Side chains at an antibody interface with a bacterial dehydratase

A methionine stands out from a helix near the start of our target, a putative bacterial pterin-4-alpha-carbinolamine dehydratase. Its flexible, nonpolar side chain lies between two leucines, with a glutamate and a lysine about a turn away.

Target sequence: MEKHSAEKALMLMGSLNPNWRLNESATQITRRFEFADYHRTMAFVNAAAWVAHCEDHHPMMTHNYNYCEVSFWTHAIGGLSDNDFICAAKIDQVFDQQIPAEGVACAVA

Starting antibody Fv: VH: QVQLVQSGAEVKKPGASVKVSCKASGYTFTDDLMHWVRQAPGQGLEWMGWILPDLSVTNYAQKVQGRVTMTADTSTSTAYMDLRSLRSDDTAVYYCARLNSGGGLDVWGQGTTVTVSS VL: DIVMTQTPLSLSVTPGQPASISCKSSQSLRFSEDLTLLYWYLQKPGQPPQLLIYEASNRYSGVPDRFSGSGSGTDFTLKISRVEAEDVGIYYCMQGLPPPVTFGQGTKVEIK

Predicted complex (target, then binder):
Amino acid sequence: MEKHSAEKALMLMGSLNPNWRLNESATQITRRFEFADYHRTMAFVNAAAWVAHCEDHHPMMTHNYNYCEVSFWTHAIGGLSDNDFICAAKIDQVFDQQIPAEGVACAVA
Amino acid sequence: QVQLVQSGAEVKKPGASVKVSCKASGYTFTDDLMHWVRQAPGQGLEWMGWILPDLSVTNYAQKVQGRVTMTADTSTSTAYMDLRSLRSDDTAVYYCARLNSGGGLDVWGQGTTVTVSS
Amino acid sequence: DIVMTQTPLSLSVTPGQPASISCKSSQSLRFSEDLTLLYWYLQKPGQPPQLLIYEASNRYSGVPDRFSGSGSGTDFTLKISRVEAEDVGIYYCMQGLPPPVTFGQGTKVEIK
């Protein structure tokens, strides 16, 4: 698996929510999600974890009472792969739709 | 050798649709973004959008948003650009071009002339 | 959208003489200290565009060394040290940083 060039990564960022940020070396994408309270924060964290499980591709997540910061990269190649962008887009959908809709089973796996 | 071969010229009436194909060979079709760029007679290059073939992820230029659909068939290594509700100002040569992994649009199809006339 | 402005729009050159084409962007094309996402293409008569220069200054494989790119930020130059008959065509600069991808208007180079 070959990691993405900065050019490909930048173009693929156009398919994601504008709040996703690409680091300077074009090896990692990150988005911060904010919530009104802990209940909503943890609901998101659990839904995001299910997406990661179903995709077999796991982000770094840092969360507290009212936010979750999600970072994707592909450790084996030290950079970004298509899977990072697939998962980021699904995480956007979780946030936008307030989903648990996919969370009961890995129906698409 | 990397090669992109496009479908033949089309003549259409306003309001019709056109679907241009772009068959890729000589590289892993699913790894690289495929861009579509058009050029009206005597004019410069105008970007229309791109597709990442195996994921069907797309990004379209605002001017054609809502009228264009880009698709890919990974089993035949063929990308498609479908432009609907054609107008006379859609008359152009339409190119597919792949994004090189090292950057830039390094391989272009031969172009497909689409003429829209009443 | 990032506007790409080329000058001149037309250029007549005596064979063997140098040519220089300017491209200015409405915003910086610098992604990082080492990376500027600016590209040059040549479209010869009756042909699709072909890549000449990637990342502002790198010559694409098979491109003669008489072609060179320079510049940074918003101001870029393509130089042809000695124009030959095969260099006739329209030259375009391109940026791909944020969508949409945009091109300059083109510079037509002719032999006089």

Every structure and effect described here is computed, not measured. Heavy and light chain residues carry the prefixes H: and L:, target residues have no prefix, and numbering is sequential along each chain. Each mutant is made from, and compared with, the best design so far, called the working design.

What happens with L:F31Y/L:Y39I, a pair of substitutions in CDR-L1? Predicted affinity falls. In the starting design, L:Phe31 nestles among Ala6, Leu10, Leu22, Glu24 and Ala26, while L:Tyr39 lies against Glu7 and hydrogen bonds to it. Isoleucine cannot make that bond, and the new tyrosine brings a hydroxyl to a largely nonpolar patch. Either could matter, but the mutant cannot be placed reliably on the target.

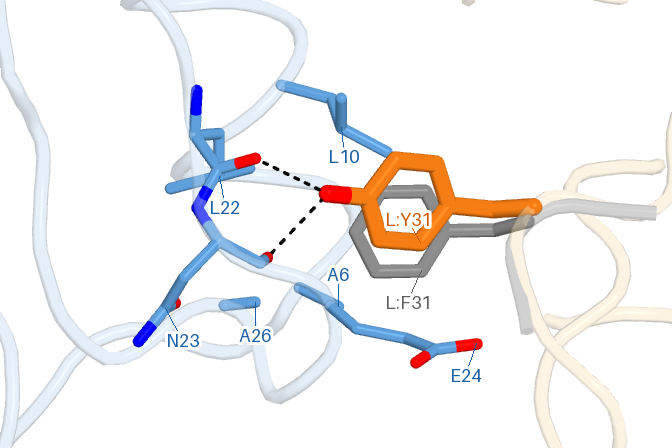
L:F31Y beside Ala6, Leu10, Leu22 and Glu24, with the old side chain gray, the new one orange and target residues blue. The close-ups each come from a single predicted structure, whose polar contacts are dashed; the description keeps to bonds found in a majority of the models.

How does H:D31S/H:G103P fare? The pair is predicted to be tolerated, and the working design stays as it is. In CDR-H1, H:Asp31 bonds to Lys8 through its backbone, which serine does too. In CDR-H3, proline gives up the glycine's faint contact with Glu7, and neighboring contacts rearrange with no net benefit.

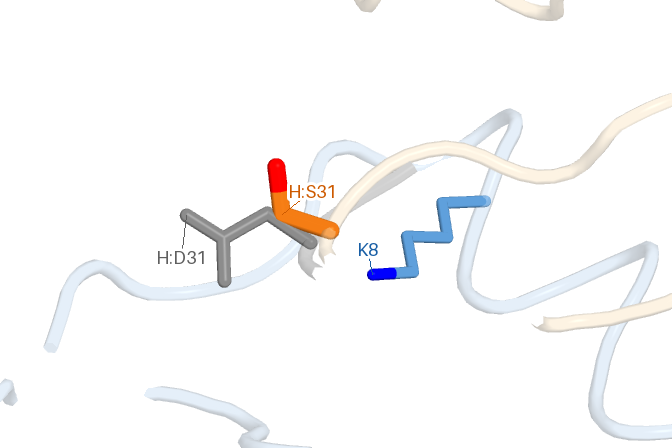
H:D31S next to the target's Lys8.

What about an acid in CDR-H3, H:S101D? Predicted affinity is essentially unchanged, so serine stays. H:Ser101 uses its backbone to hydrogen bond with Ser5, whereas aspartate bonds to both the backbone and the side chain of that residue. The added bonding may only repay the cost of drawing a charged group out of water.

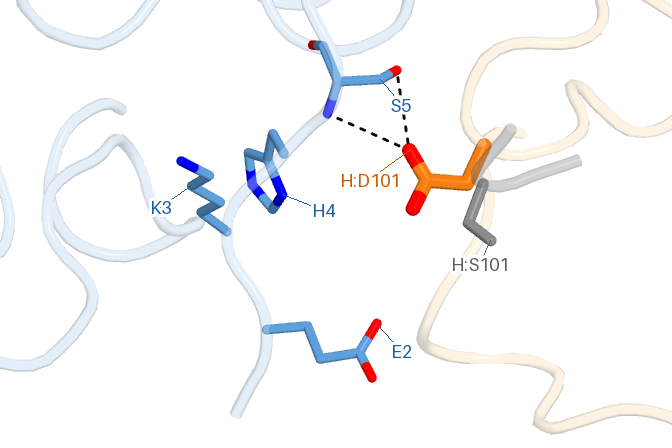
H:S101D with the target stretch from Glu2 to Ser5.

Suppose we exchange an acid in CDR-H2 for an aromatic ring, with H:D54F? Predicted affinity decreases. H:Asp54 sits close to Asp82, so removing a like charge might look helpful, yet the mutant has no dependable modelled position. Perhaps the ring is too bulky, or the loop relies on aspartate for its shape.

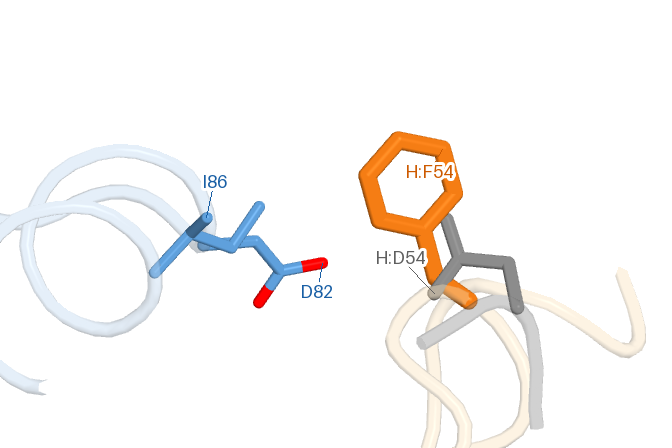
H:D54F laid onto the working design's pose, near Asp82 and Ile86.

What does L:L37W do in CDR-L1? It is predicted to be damaging. L:Leu37 only grazes Glu7 and Leu10, which might suggest space to fill. The mutant's placement is too uncertain for us to read new contacts, but tryptophan may be more than the gap beside the helix can hold.

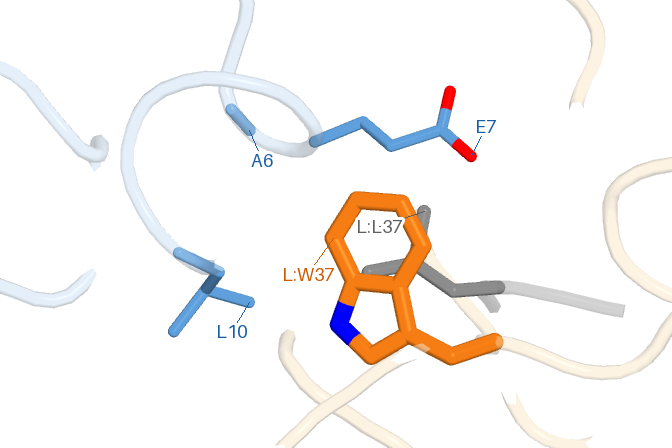
L:L37W alongside Ala6, Glu7 and Leu10.

Does moving a methyl group, as in H:L55I, make a difference? Predicted affinity rises, and this mutant becomes the working design. Both isomers rest against Asp82 and Ile86 from CDR-H2. The new contacts appear elsewhere, as L:Leu37 meets Leu10 and L:Val101 meets Met11, suggesting a subtle change in how the whole antibody sits.

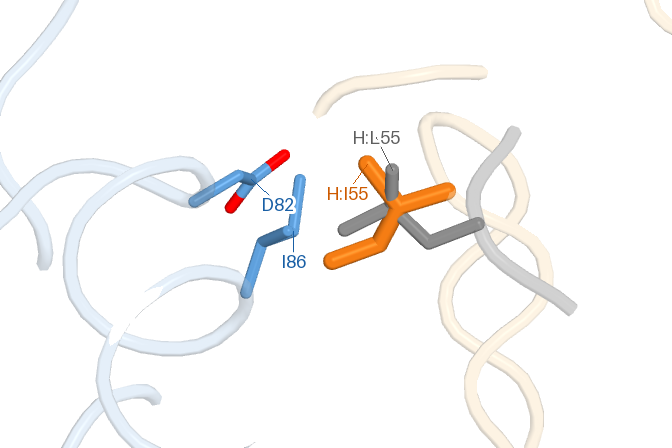
H:L55I facing Asp82 and Ile86.

What follows from L:P98Q in CDR-L3? Predicted affinity increases, and glutamine is carried forward. L:Pro98 leans on Leu10, whereas glutamine merely brushes Met11, so the contacts do not explain the gain. One possibility is that the loop settles more comfortably without proline's constraint on its backbone.

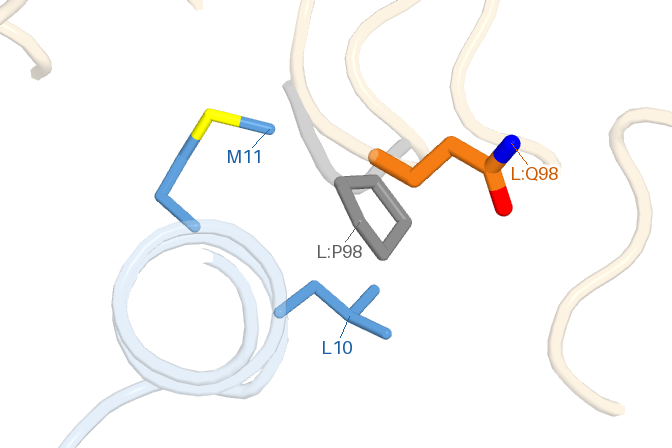
L:P98Q near Leu10 and Met11.

How do two methionines, H:I55M/L:L37M, compare with the branched residues they replace? Predicted affinity holds steady, and neither is kept. H:Met55 retains the contacts with Asp82 and Ile86, and L:Met37 those with Glu7 and Leu10. Both sites seem to accept a flexible nonpolar chain of similar size, although opposing effects could be cancelling.

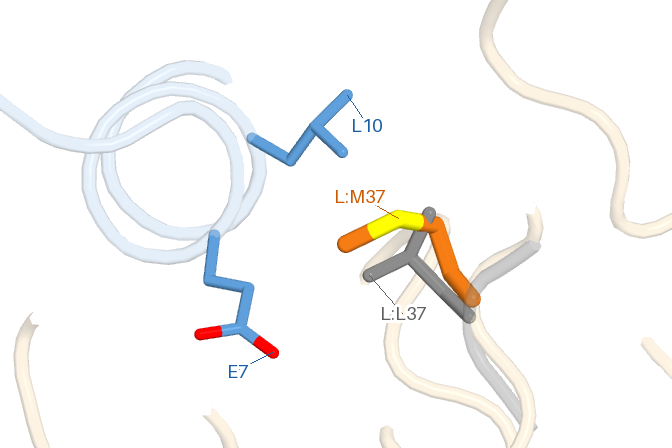
L:L37M beside Glu7 and Leu10.

And two leucines, H:I55L/L:P99L? Predicted affinity falls. Back at H:55, leucine keeps Ile86 but loses Asp82. In CDR-L3, L:Pro99 touches Met11 and Gly14, while its replacement reaches only Met11. Elsewhere, H:Leu52 lets go of Lys8 and Leu12, and L:Leu97 of Leu10. Undoing the earlier isoleucine substitution probably contributes, so we cannot say what replacing the proline does alone.

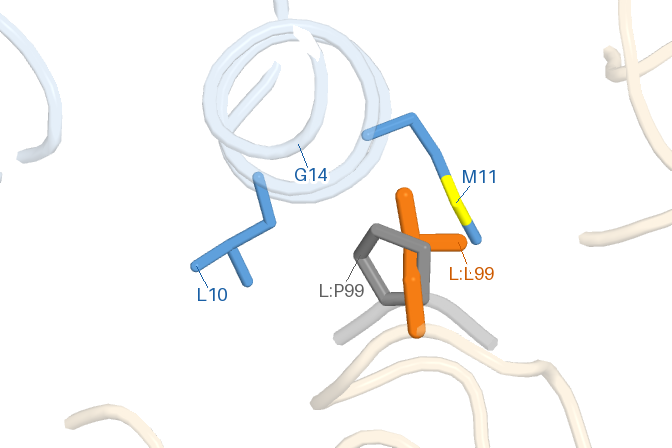
L:P99L with Leu10, Met11 and Gly14.

Where does H:L52D/H:S56G, in CDR-H2, take us? Predicted affinity rises sharply, and both substitutions enter the working design. H:Leu52 lies against Lys8 and Leu12, while the aspartate instead sits near the like charge of Asp82. Neither serine nor glycine at H:56 makes lasting contact with the target. These contacts do not account for the result. Aspartate and glycine both suit tight turns, so loop shape may be responsible, but neither can be credited separately.

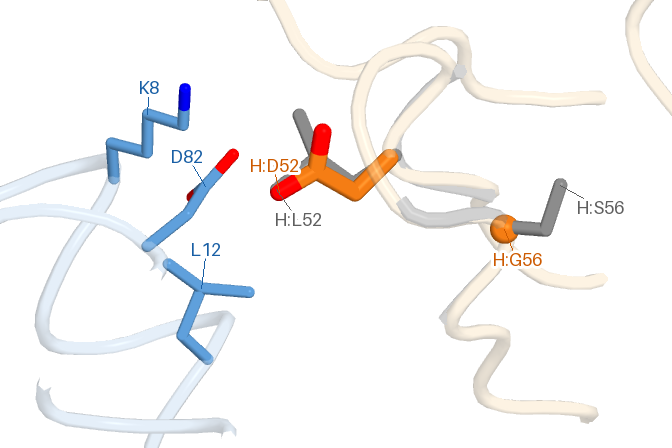
H:L52D/H:S56G with Lys8, Leu12 and Asp82.

What if CDR-L1 trades an aromatic side chain for an aliphatic one, through L:F31V? The substitution is predicted to be damaging. Phenylalanine spans the patch from Ala6 and Leu10 across to Leu22, Glu24 and Ala26, but valine scarcely reaches Leu10, and L:Leu37 loses its hold on that residue too. Being nonpolar is apparently not enough here without the ring's reach.

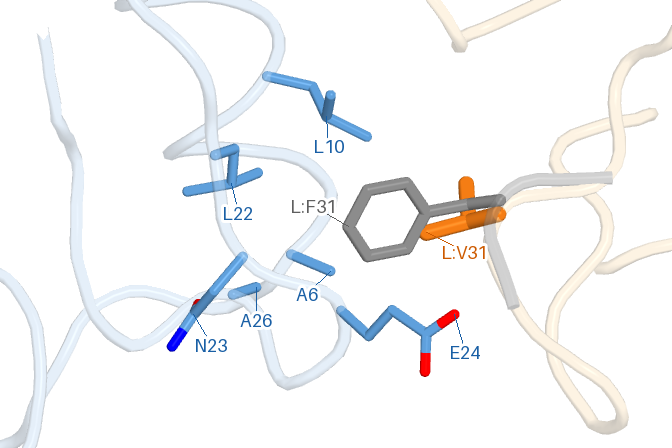
L:F31V amid Ala6, Leu10, Leu22, Glu24 and Ala26.

What comes of removing a side chain with H:S101G? Predicted affinity stays about level, and serine is retained. In the current working design H:Ser101 makes only glancing contact with Ser5, and glycine does the same. The hydroxyl seems to contribute little.

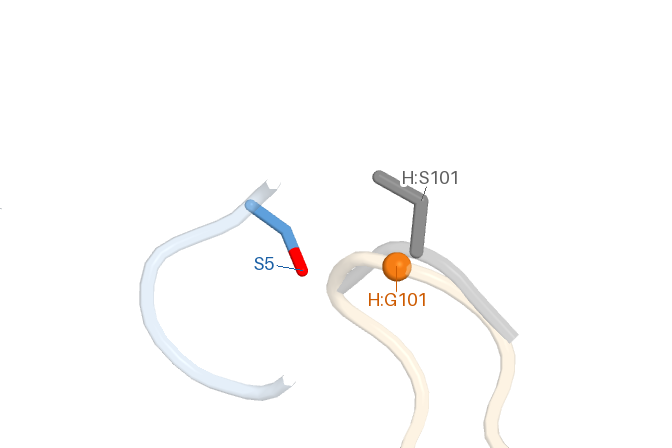
H:S101G next to Ser5.

What of adding one next door, with H:G102L? Here predicted affinity decreases. H:Gly102 skims Ser5 and Glu7, while leucine skims only Glu7, and L:Leu97 parts from Leu10. The added bulk finds no useful surface and may disturb a loop conformation that glycine allows.

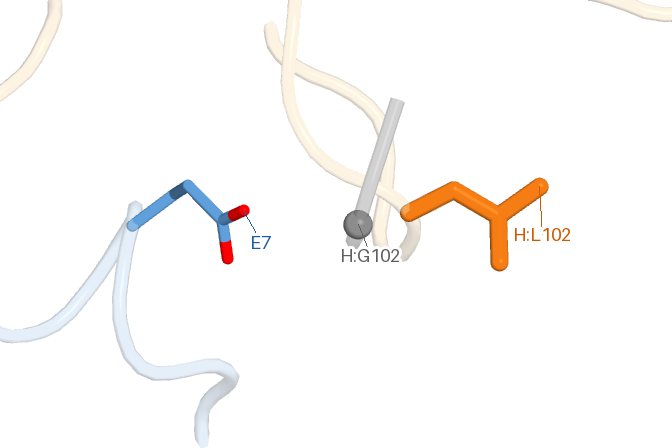
H:G102L next to Glu7.

How does the same loop respond to H:S101F? Predicted affinity falls. The serine's light touch on Ser5 disappears, and the ring finds no stable partner on the target. Meanwhile H:Leu99 trades Glu7 for Met11, and L:Leu35 meets Glu7. Since aspartate and glycine are tolerated at H:101, the likely trouble is a large nonpolar group with nowhere to bury itself.

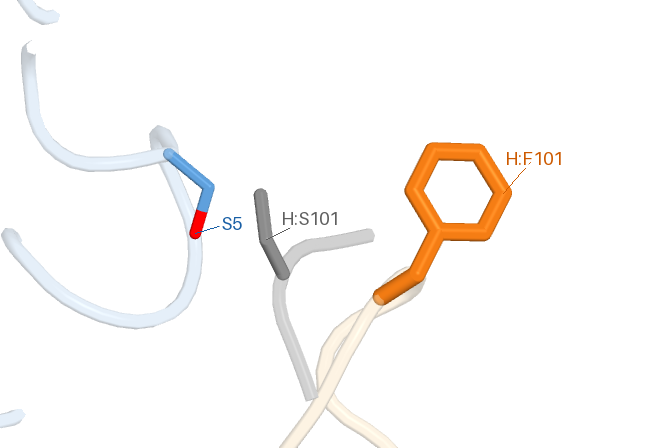
H:S101F shown with Ser5.

What does a positive charge do at the base of CDR-H3, in H:L99R? Predicted affinity falls steeply, and leucine stays. H:Leu99 fits against Glu7 and Lys8. We might expect arginine to pair with the glutamate, but it lies against Met11 instead, while L:Leu35 picks up contact with Glu7. A plausible reading is that a snug fit has been exchanged for a partly buried charge with no partner.

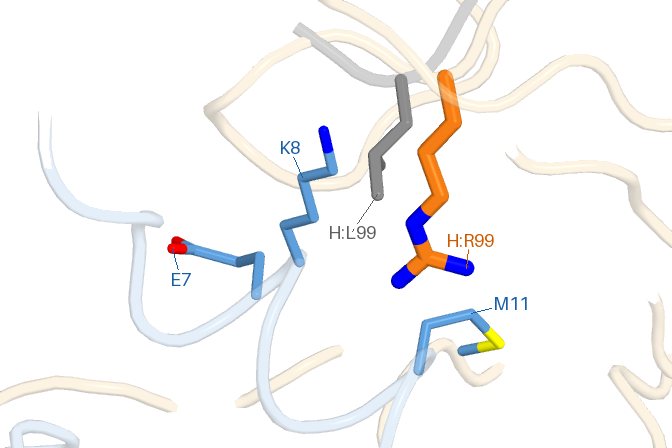
H:L99R among Glu7, Lys8 and Met11.

The best design overall carries H:L52D/H:L55I/H:S56G/L:P98Q. Its predicted affinity is far above that of the starting design, and its interface is modelled with confidence.

Final sequence: VH: QVQLVQSGAEVKKPGASVKVSCKASGYTFTDDLMHWVRQAPGQGLEWMGWIDPDIGVTNYAQKVQGRVTMTADTSTSTAYMDLRSLRSDDTAVYYCARLNSGGGLDVWGQGTTVTVSS VL: DIVMTQTPLSLSVTPGQPASISCKSSQSLRFSEDLTLLYWYLQKPGQPPQLLIYEASNRYSGVPDRFSGSGSGTDFTLKISRVEAEDVGIYYCMQGLQPPVTFGQGTKVEIK

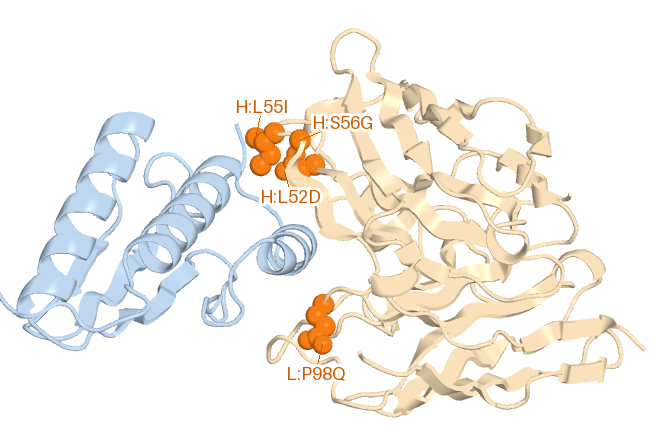
The whole final complex, with the target pale blue, the binder pale orange and side chains that differ from the start as orange spheres.

So what does this target want from a binder? The predictions favor a largely nonpolar surround for Met11, supplied by H:Leu33, H:His35, H:Trp50, L:Pro99 and L:Val101, with L:Leu37 and L:Leu97 covering Leu10. Glu7 takes hydrogen bonds from L:Tyr39 and the backbone of H:Gly104, Lys8 bonds to the backbone of H:Asp31, and H:Asn59 reaches the backbone of Gly14. Many of these positions are never varied, so their roles rest on the modelled structure alone.

Among the varied positions, the predictions favor phenylalanine at L:31, leucine at H:99, a medium-sized nonpolar residue at L:37, isoleucine over leucine at H:55, and glutamine over proline at L:98. They strongly favor aspartate at H:52 together with glycine at H:56, despite the nearby Asp82. They disfavor large rings at H:54, H:101 and L:37, leucine in place of H:Gly102, valine in place of L:Phe31, and above all arginine at H:99.